Fitting a minibinder to an Algoriphagus helix-turn-helix protein

The surface our binder covers is mostly helical, a patch of hydrophobic side chains with charged residues around it. It belongs to an HTH cro/C1-type domain-containing protein from Algoriphagus.

Here is the target: MEKHDERIIKGKISLFLSAKIEADNETKKRLAKEGKAIPTGLNFEFKELAYNSEVRKATISDIIQCKTSAKLSTILKCLKALDMTFPKFAEEFDNISANEALEQYKKLRAKDE

And here is the starting minibinder, 85 residues long: GEDEDEYELAFAFSDEDDAKEVKKEFKKKFGKVKASLSDNQLIVTVPDDDVLLFQVLVFMSAMMKKFGSALSIEQQLEEILAEDQ

Predicted starting complex, target first:
């Protein structure tokens, strides 16, 4: 069985990355509706985040689905692609509650329980 | 060295007293992780354990915010990325 702390961390990373991709997806939709070009570096789907971070799409997908723990190097590559500093990430990470994180993990890994 | 799978991280604070206070709080939370002082720097040696390393970095980000760190954590992180090529 996976440790309680590891499940919380997986859930928080999943929620964090999902929220960033969704925000960029909403930006893409708004720009498309306005007839404007989609800027380079926008991370609106797993493929774009993977490309911009130089991480495999499967690795991004596995992390967001809570299948694997993200290596620190992978997180740092994602933060660079998201134009985020580690302190800002750490602040957002800490703002996600343990309950929210466990709920995310459980939702995504219910079949493995 | 023989322990190349450990991360030695150095965090500089405005003065030695701030570094001492951070070390005190660090040892409360991470009692098994080596921590030492060198002037205004807190030097920690973190085992190659992604969960623990992540927790240490989040903690140190909070301490740097609280005590007005003299150095950016990003410099330490860039060295980690260069080593993981």
């Amino acid at each position: 069985m996976e440790k309680h702390d590891e499940r919380i961390i997986k859930g928080k990373i999943s929620l964090f990355l999902s929220a960033k991709i969704e925000a960029d997806n909403e930006t893409k939709k708004r720009l498309a509706k306005e007839g404007k070009a989609i800027p380079t570096g926008l991370n609106f789907e797993f493929k774009e985040l993977a490309y911009n971070s130089e991480v495999r799409k499967a690795t991004i997908s596995d992390i967001i689905q809570c299948k694997t723990s993200a290596k620190l190097s992978t997180i740092l590559k994602c933060l660079k692609a998201l134009d985020m500093t580690f302190p800002k990430f750490a602040e957002e990470f800490d703002n996600i509650s343990a309950n929210e994180a466990l709920e995310q993990y459980k939702k995504l890994r219910a079949k493995d329980e | 060295g023989e322990d190349e799978d450990e991360y030695e991280l150095a965090f500089a604070f405005s003065d030695e007293d701030d570094a001492k206070e951070v070390k005190k709080e660090f040892k409360k939370k991470f009692g098994k992780v080596k921590a030492s002082l060198s002037d205004n720097q807190l030097i920690v040696t973190v085992p190659d354990d992604d969960v623990l390393l992540f927790q240490v970095l989040v903690f140190m980000s909070a301490m740097m915010k609280k005590f007005g760190s003299a150095l950016s954590i990003e410099q330490q992180l860039e060295e980690i990325l260069a080593e993981d090529q």

The binder meets this patch with its second and third helices. Every structure and binding change we discuss is a model's prediction, not a measurement. Edits are always to the binder, and each mutant is compared with the baseline, the best design so far.

In this binder, lysine in place of Gln55, alanine in place of Met64 and isoleucine in place of Lys65 are predicted to boost binding. On the second helix, Lys55 forms a salt bridge with target Asp5, which glutamine only brushed. Ile65 trades a salt bridge with target Glu91 for packing against Pro87, while position 64 has no steady contact. We cannot divide the credit, and all three edits enter the baseline.

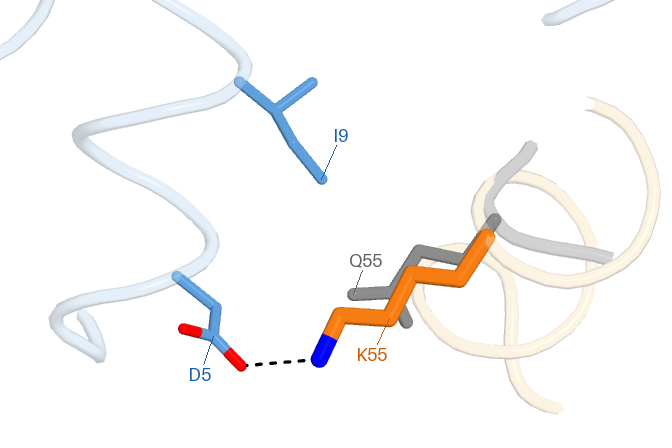
Lysine in place of Gln55 near target Asp5 and Ile9, with the old side chain gray, the new one orange and target residues blue. Only one of the repeated predictions is pictured each time, with dashes for its possible hydrogen bonds; the discussion ignores those that don't recur across predictions.

Alanine in place of Leu57 and glycine in place of Ser61, applied together, yield a tighter predicted binder. Ala57 keeps target Phe86 but releases Leu72, which binder Phe54 picks up. Gly61 only grazes the target, while binder Ala64 now reaches Pro87. Smaller residues may let the second helix settle closer. We carry both forward.

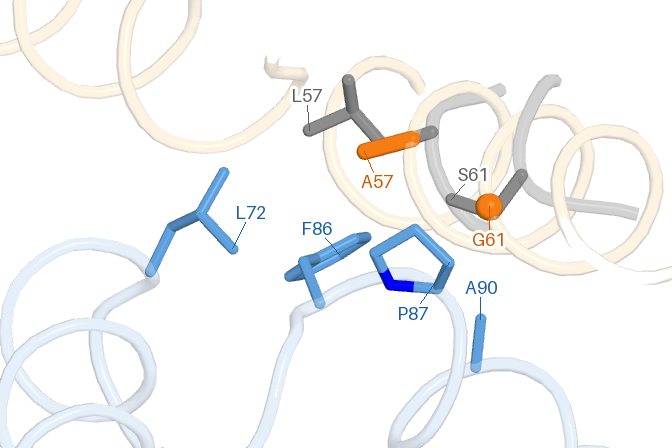
Glycine in place of Ser61 and alanine in place of Leu57, with target Leu72, Phe86, Pro87 and Ala90.

With glutamate in place of Lys55 and lysine in place of Leu77, the modelled binder grips about the same. Glu55 exchanges the salt bridge to target Asp5 for a hydrogen bond to the backbone of His4. On the third helix, position 77 lets go of target Leu72, Leu76 and Phe86. The pose shifts, and new packing elsewhere may compensate. The baseline stays.

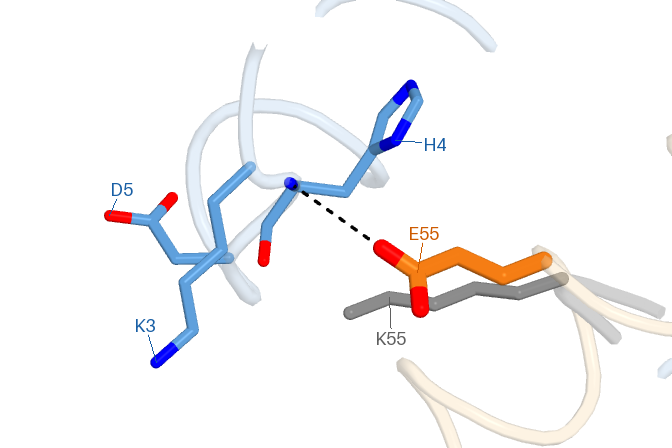
Glutamate in place of Lys55, with target Lys3, His4 and Asp5.

The mutant with leucine in place of Ile73 and valine in place of Leu77 is predicted to be a far weaker binder than the baseline. Position 73 still touches target Phe86, but Val77 keeps only Leu76, losing Leu72 and Phe86. Valine's shorter reach may matter, though the edits are not tested apart. We keep neither.

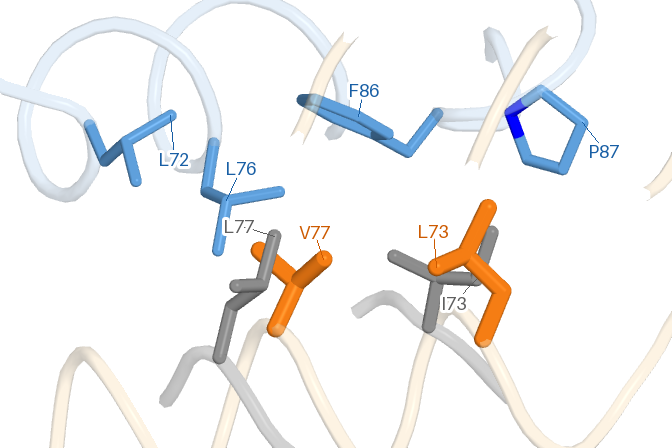
Valine in place of Leu77 and leucine in place of Ile73, with target Leu72, Leu76, Phe86 and Pro87.

The mutant carrying leucine in place of Ile65 and tyrosine in place of Glu74 shows reduced predicted binding. Leu65 preserves the contacts with target Pro87 and Glu91. Tyr74 lies against target Leu76 and Phe86, but glutamate's hydrogen bond to the Phe86 backbone is gone, and extra packing may not replace it. The baseline holds.

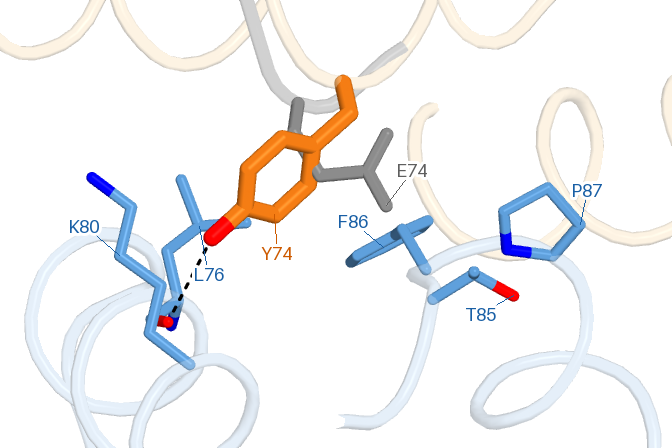
Tyrosine in place of Glu74, with target Leu76, Thr85 and Phe86.

If the binder takes serine in place of Ile73 and isoleucine in place of Leu81, the complex is expected to form far less readily. The small, polar serine loses target Phe86, plausibly leaving that ring less covered. Position 81 moves from target Leu72 and Ser73 to Leu76, and binder Glu78 loses its salt bridge with target Lys80. We drop both edits.

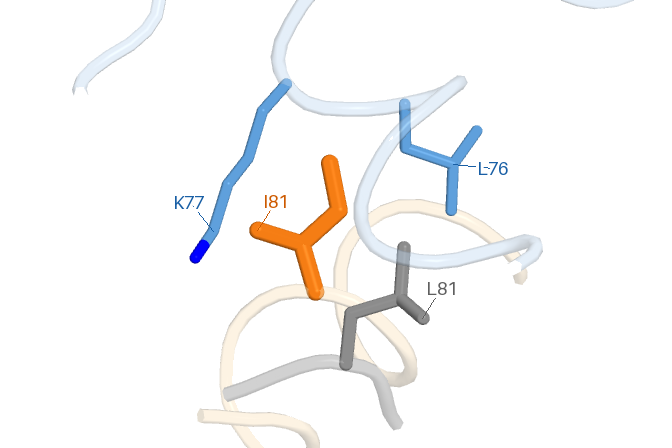
Isoleucine in place of Leu81 near target Leu76 and Lys77, with the old binder laid onto the new pose.

Alanine in place of Glu74 and phenylalanine in place of Glu78 sharply reduce predicted binding. The new residues touch target Pro87 and Leu76, respectively, but neither side chain can supply the hydrogen bond to the Phe86 backbone or the salt bridge to Lys80. Those polar links may help position the third helix, which also loses packing. Both glutamates stay.

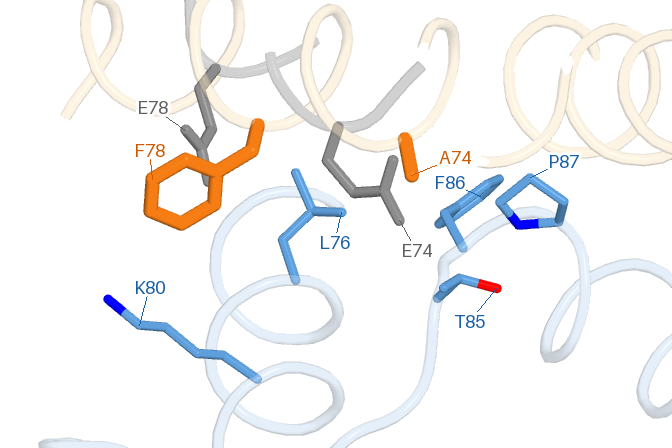
Alanine in place of Glu74 and phenylalanine in place of Glu78, with target Leu76, Lys80, Phe86 and Pro87.

Aspartate in place of Leu53, threonine in place of Val58 and tyrosine in place of Leu77 yield a much looser binder in the model. Asp53 hardly reaches target Leu72, a poor partner for a charge. Thr58 retains target Ala90 and Phe93, while Tyr77 keeps only Leu76. Each edit adds polarity at a hydrophobic contact, so any could contribute, and none is kept.

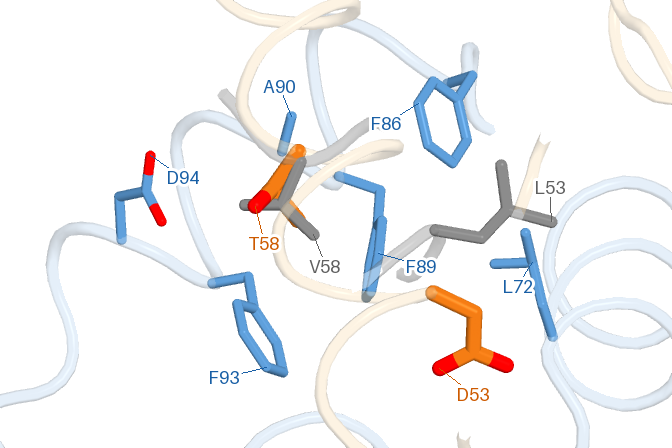
Threonine in place of Val58 and aspartate in place of Leu53, with target Leu72, Ala90 and Phe93.

With tyrosine in place of Ile73, lysine in place of Glu74 and valine in place of Leu81, the binder is predicted to grip worse. Tyr73 covers target Phe86 and Pro87, but Lys74 loses the backbone hydrogen bond, which lysine cannot accept. Val81 keeps target Ser73 and swaps Leu72 for Leu76. The missing bond is again a suspect, and the baseline stands.

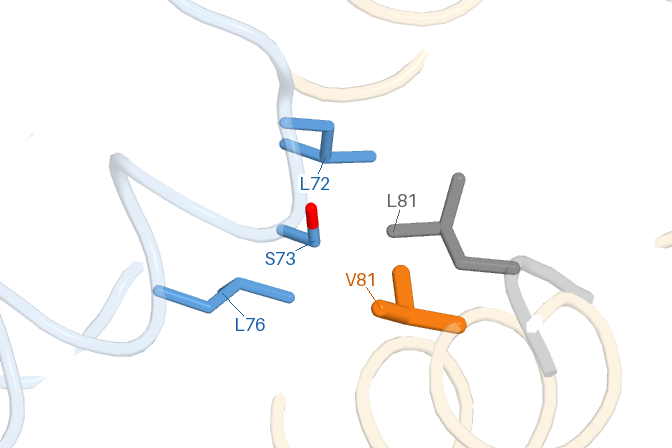
Valine in place of Leu81, with target Leu72, Ser73 and Leu76.

The mutant with methionine in place of Gly61, tryptophan in place of Ala64 and phenylalanine in place of Leu77 is a far weaker predicted binder. The model cannot place it reliably, so we have no new contacts to read. All three edits add bulk near target Phe86 and Pro87, which makes crowding a reasonable guess. We set them aside.

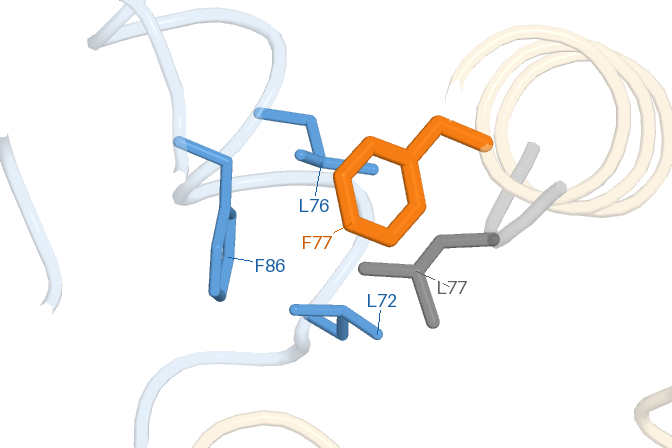
Phenylalanine in place of Leu77, with target Leu72, Leu76 and Phe86.

The mutant carrying aspartate in place of Glu8 and glycine in place of Ala57 shows greatly reduced predicted binding. Position 8, on the first strand, has no steady target contact either way. Gly57 lacks the methyl group that rested on target Phe86. Lost packing or a floppier helix could be responsible, though an effect of Asp8 on the fold remains possible. Neither is kept.

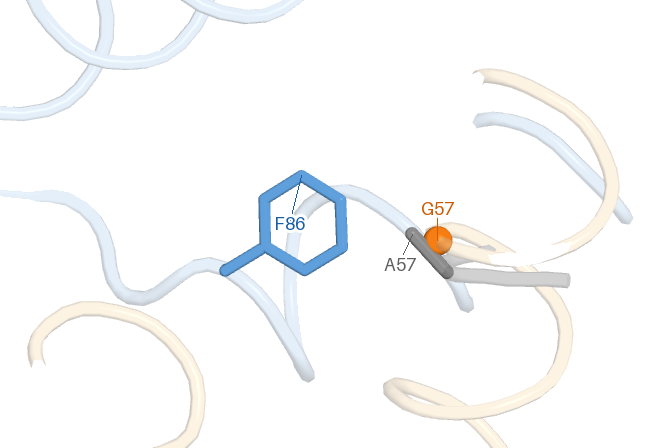
Glycine in place of Ala57, with target Phe86.

If the binder takes asparagine in place of Leu53, the complex is expected to form much less readily. Leucine packs against target Leu72, whereas asparagine finds no steady partner. Binder Asp49 also ends up near the like charge of target Glu2. This edit comes alone, so we have good reason to infer that position 53 needs hydrophobic packing. Leu53 stays.

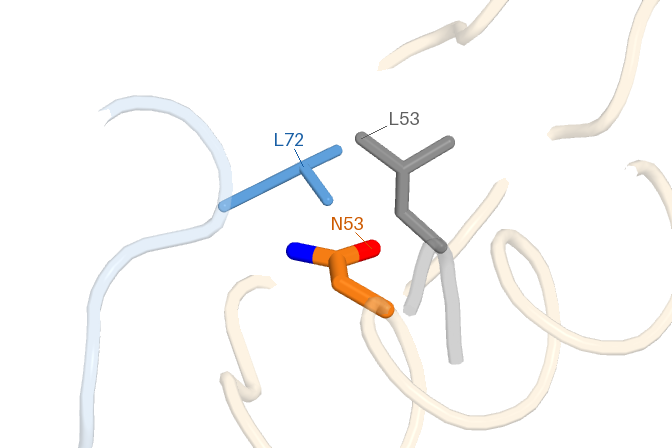
Asparagine in place of Leu53, with target Leu72.

In this binder, leucine in place of Val51 boosts predicted binding. Valine rests against target Glu6, while leucine only skims Asp5, Glu6 and Ile9, so the contacts do not explain the gain. Leucine generally suits a helix better than valine, which might help. It joins the baseline.

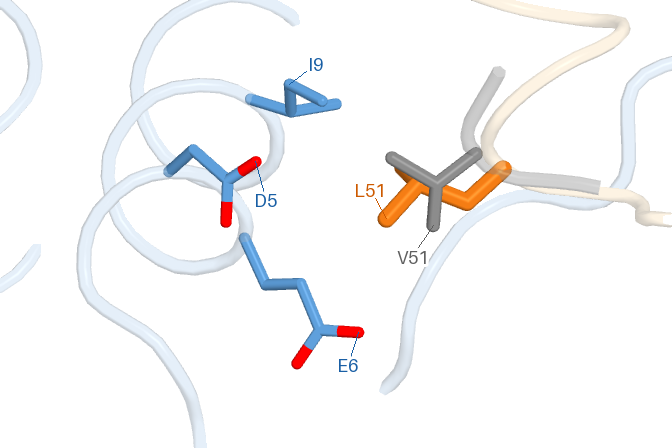
Leucine in place of Val51, with target Asp5, Glu6 and Ile9.

Isoleucine in place of Ala57, threonine in place of Ile73 and arginine in place of Leu81 yield a far looser predicted binder. Ile57 still meets target Phe86, but Thr73 loses it, and Arg81 leaves target Leu72 and Ser73 for Leu76. Both renewed bulk at 57 and polarity on the third helix could hurt. We keep the baseline.

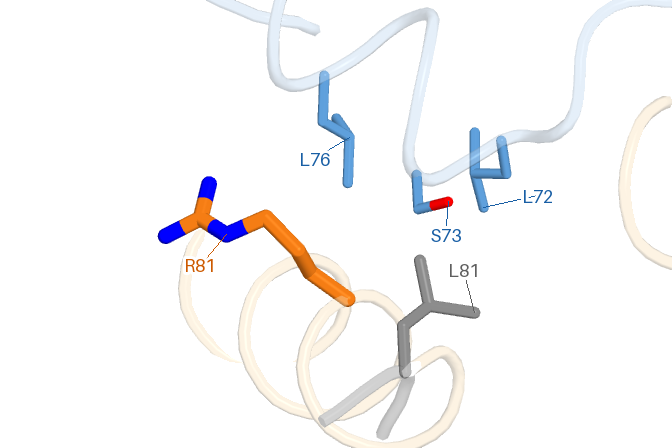
Arginine in place of Leu81, with target Leu72, Ser73 and Leu76.

With glutamine in place of Glu21 and valine in place of Ala64, the modelled binder grips better. Position 21, on the first helix, makes no steady target contact before or after. Val64 meets target Pro87 as alanine does, perhaps covering the ring more fully, though the contacts cannot tell us which edit helps. Both go forward.

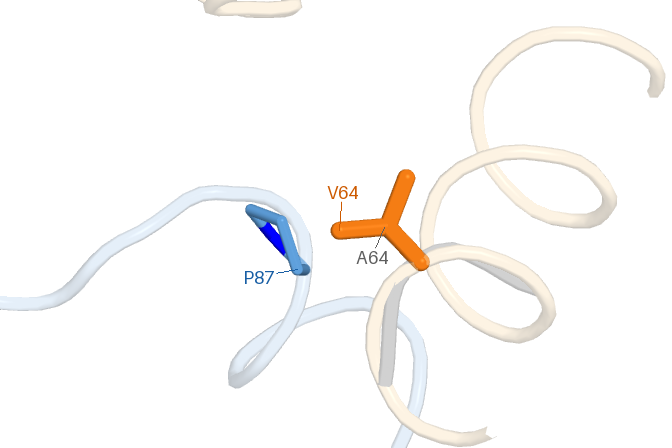
Valine in place of Ala64, with target Pro87.

The mutant with leucine in place of Ala62 and leucine in place of Ser72 is a weaker predicted binder than the baseline. Leu62 packs against target Ala90 and Asp94, which alanine only brushes, but binder Ile65 loses target Glu91. The binder's position 72, in a loop, has no steady contact either way. The contacts leave the cause unclear, and we keep neither edit.

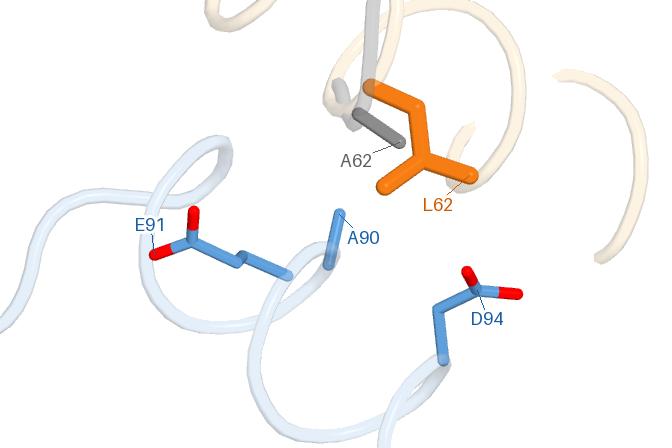
Leucine in place of Ala62, with target Ala90, Glu91 and Asp94.

Our best design therefore carries Gln21, Leu51, Lys55, Ala57, Gly61, Val64 and Ile65. Its modelled interface is confident, and its predicted binding is far better than at the start.

Here is its sequence: GEDEDEYELAFAFSDEDDAKQVKKEFKKKFGKVKASLSDNQLIVTVPDDDLLLFKVAVFMGAMVIKFGSALSIEQQLEEILAEDQ

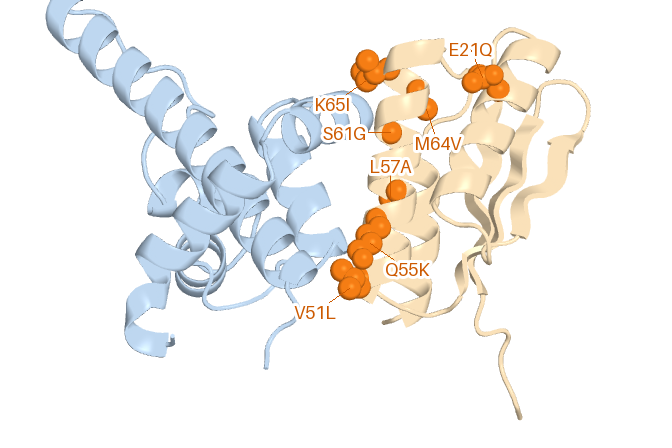
The final complex, with the target pale blue, the binder pale orange and side chains that differ from the start as orange spheres.

So what does this target want? The predictions favor a hydrophobic center. Binder Leu53, Ile73, Leu77 and Leu81 cover target Leu72, Leu76 and Phe86, while binder Phe54, never varied, and Val58 extend the cover to target Phe93. Near target Phe86 and Pro87, they favor alanine at binder position 57, glycine at 61, and moderate hydrophobic side chains at 64 and 65. Around the edge, they favor leucine at 51, Glu74 bonding to the target's Phe86 backbone, and Glu78 pairing with target Lys80. Binder Lys55 pairs with target Asp5, although a shifted pose manages without it and Leu77.

The clearest thing to avoid is a polar residue at binder position 53. With less certainty, since those edits come in groups, the predictions also discourage losing Glu74, small polar residues at 73, glycine at 57, and bulky side chains at 61, 62 and 64.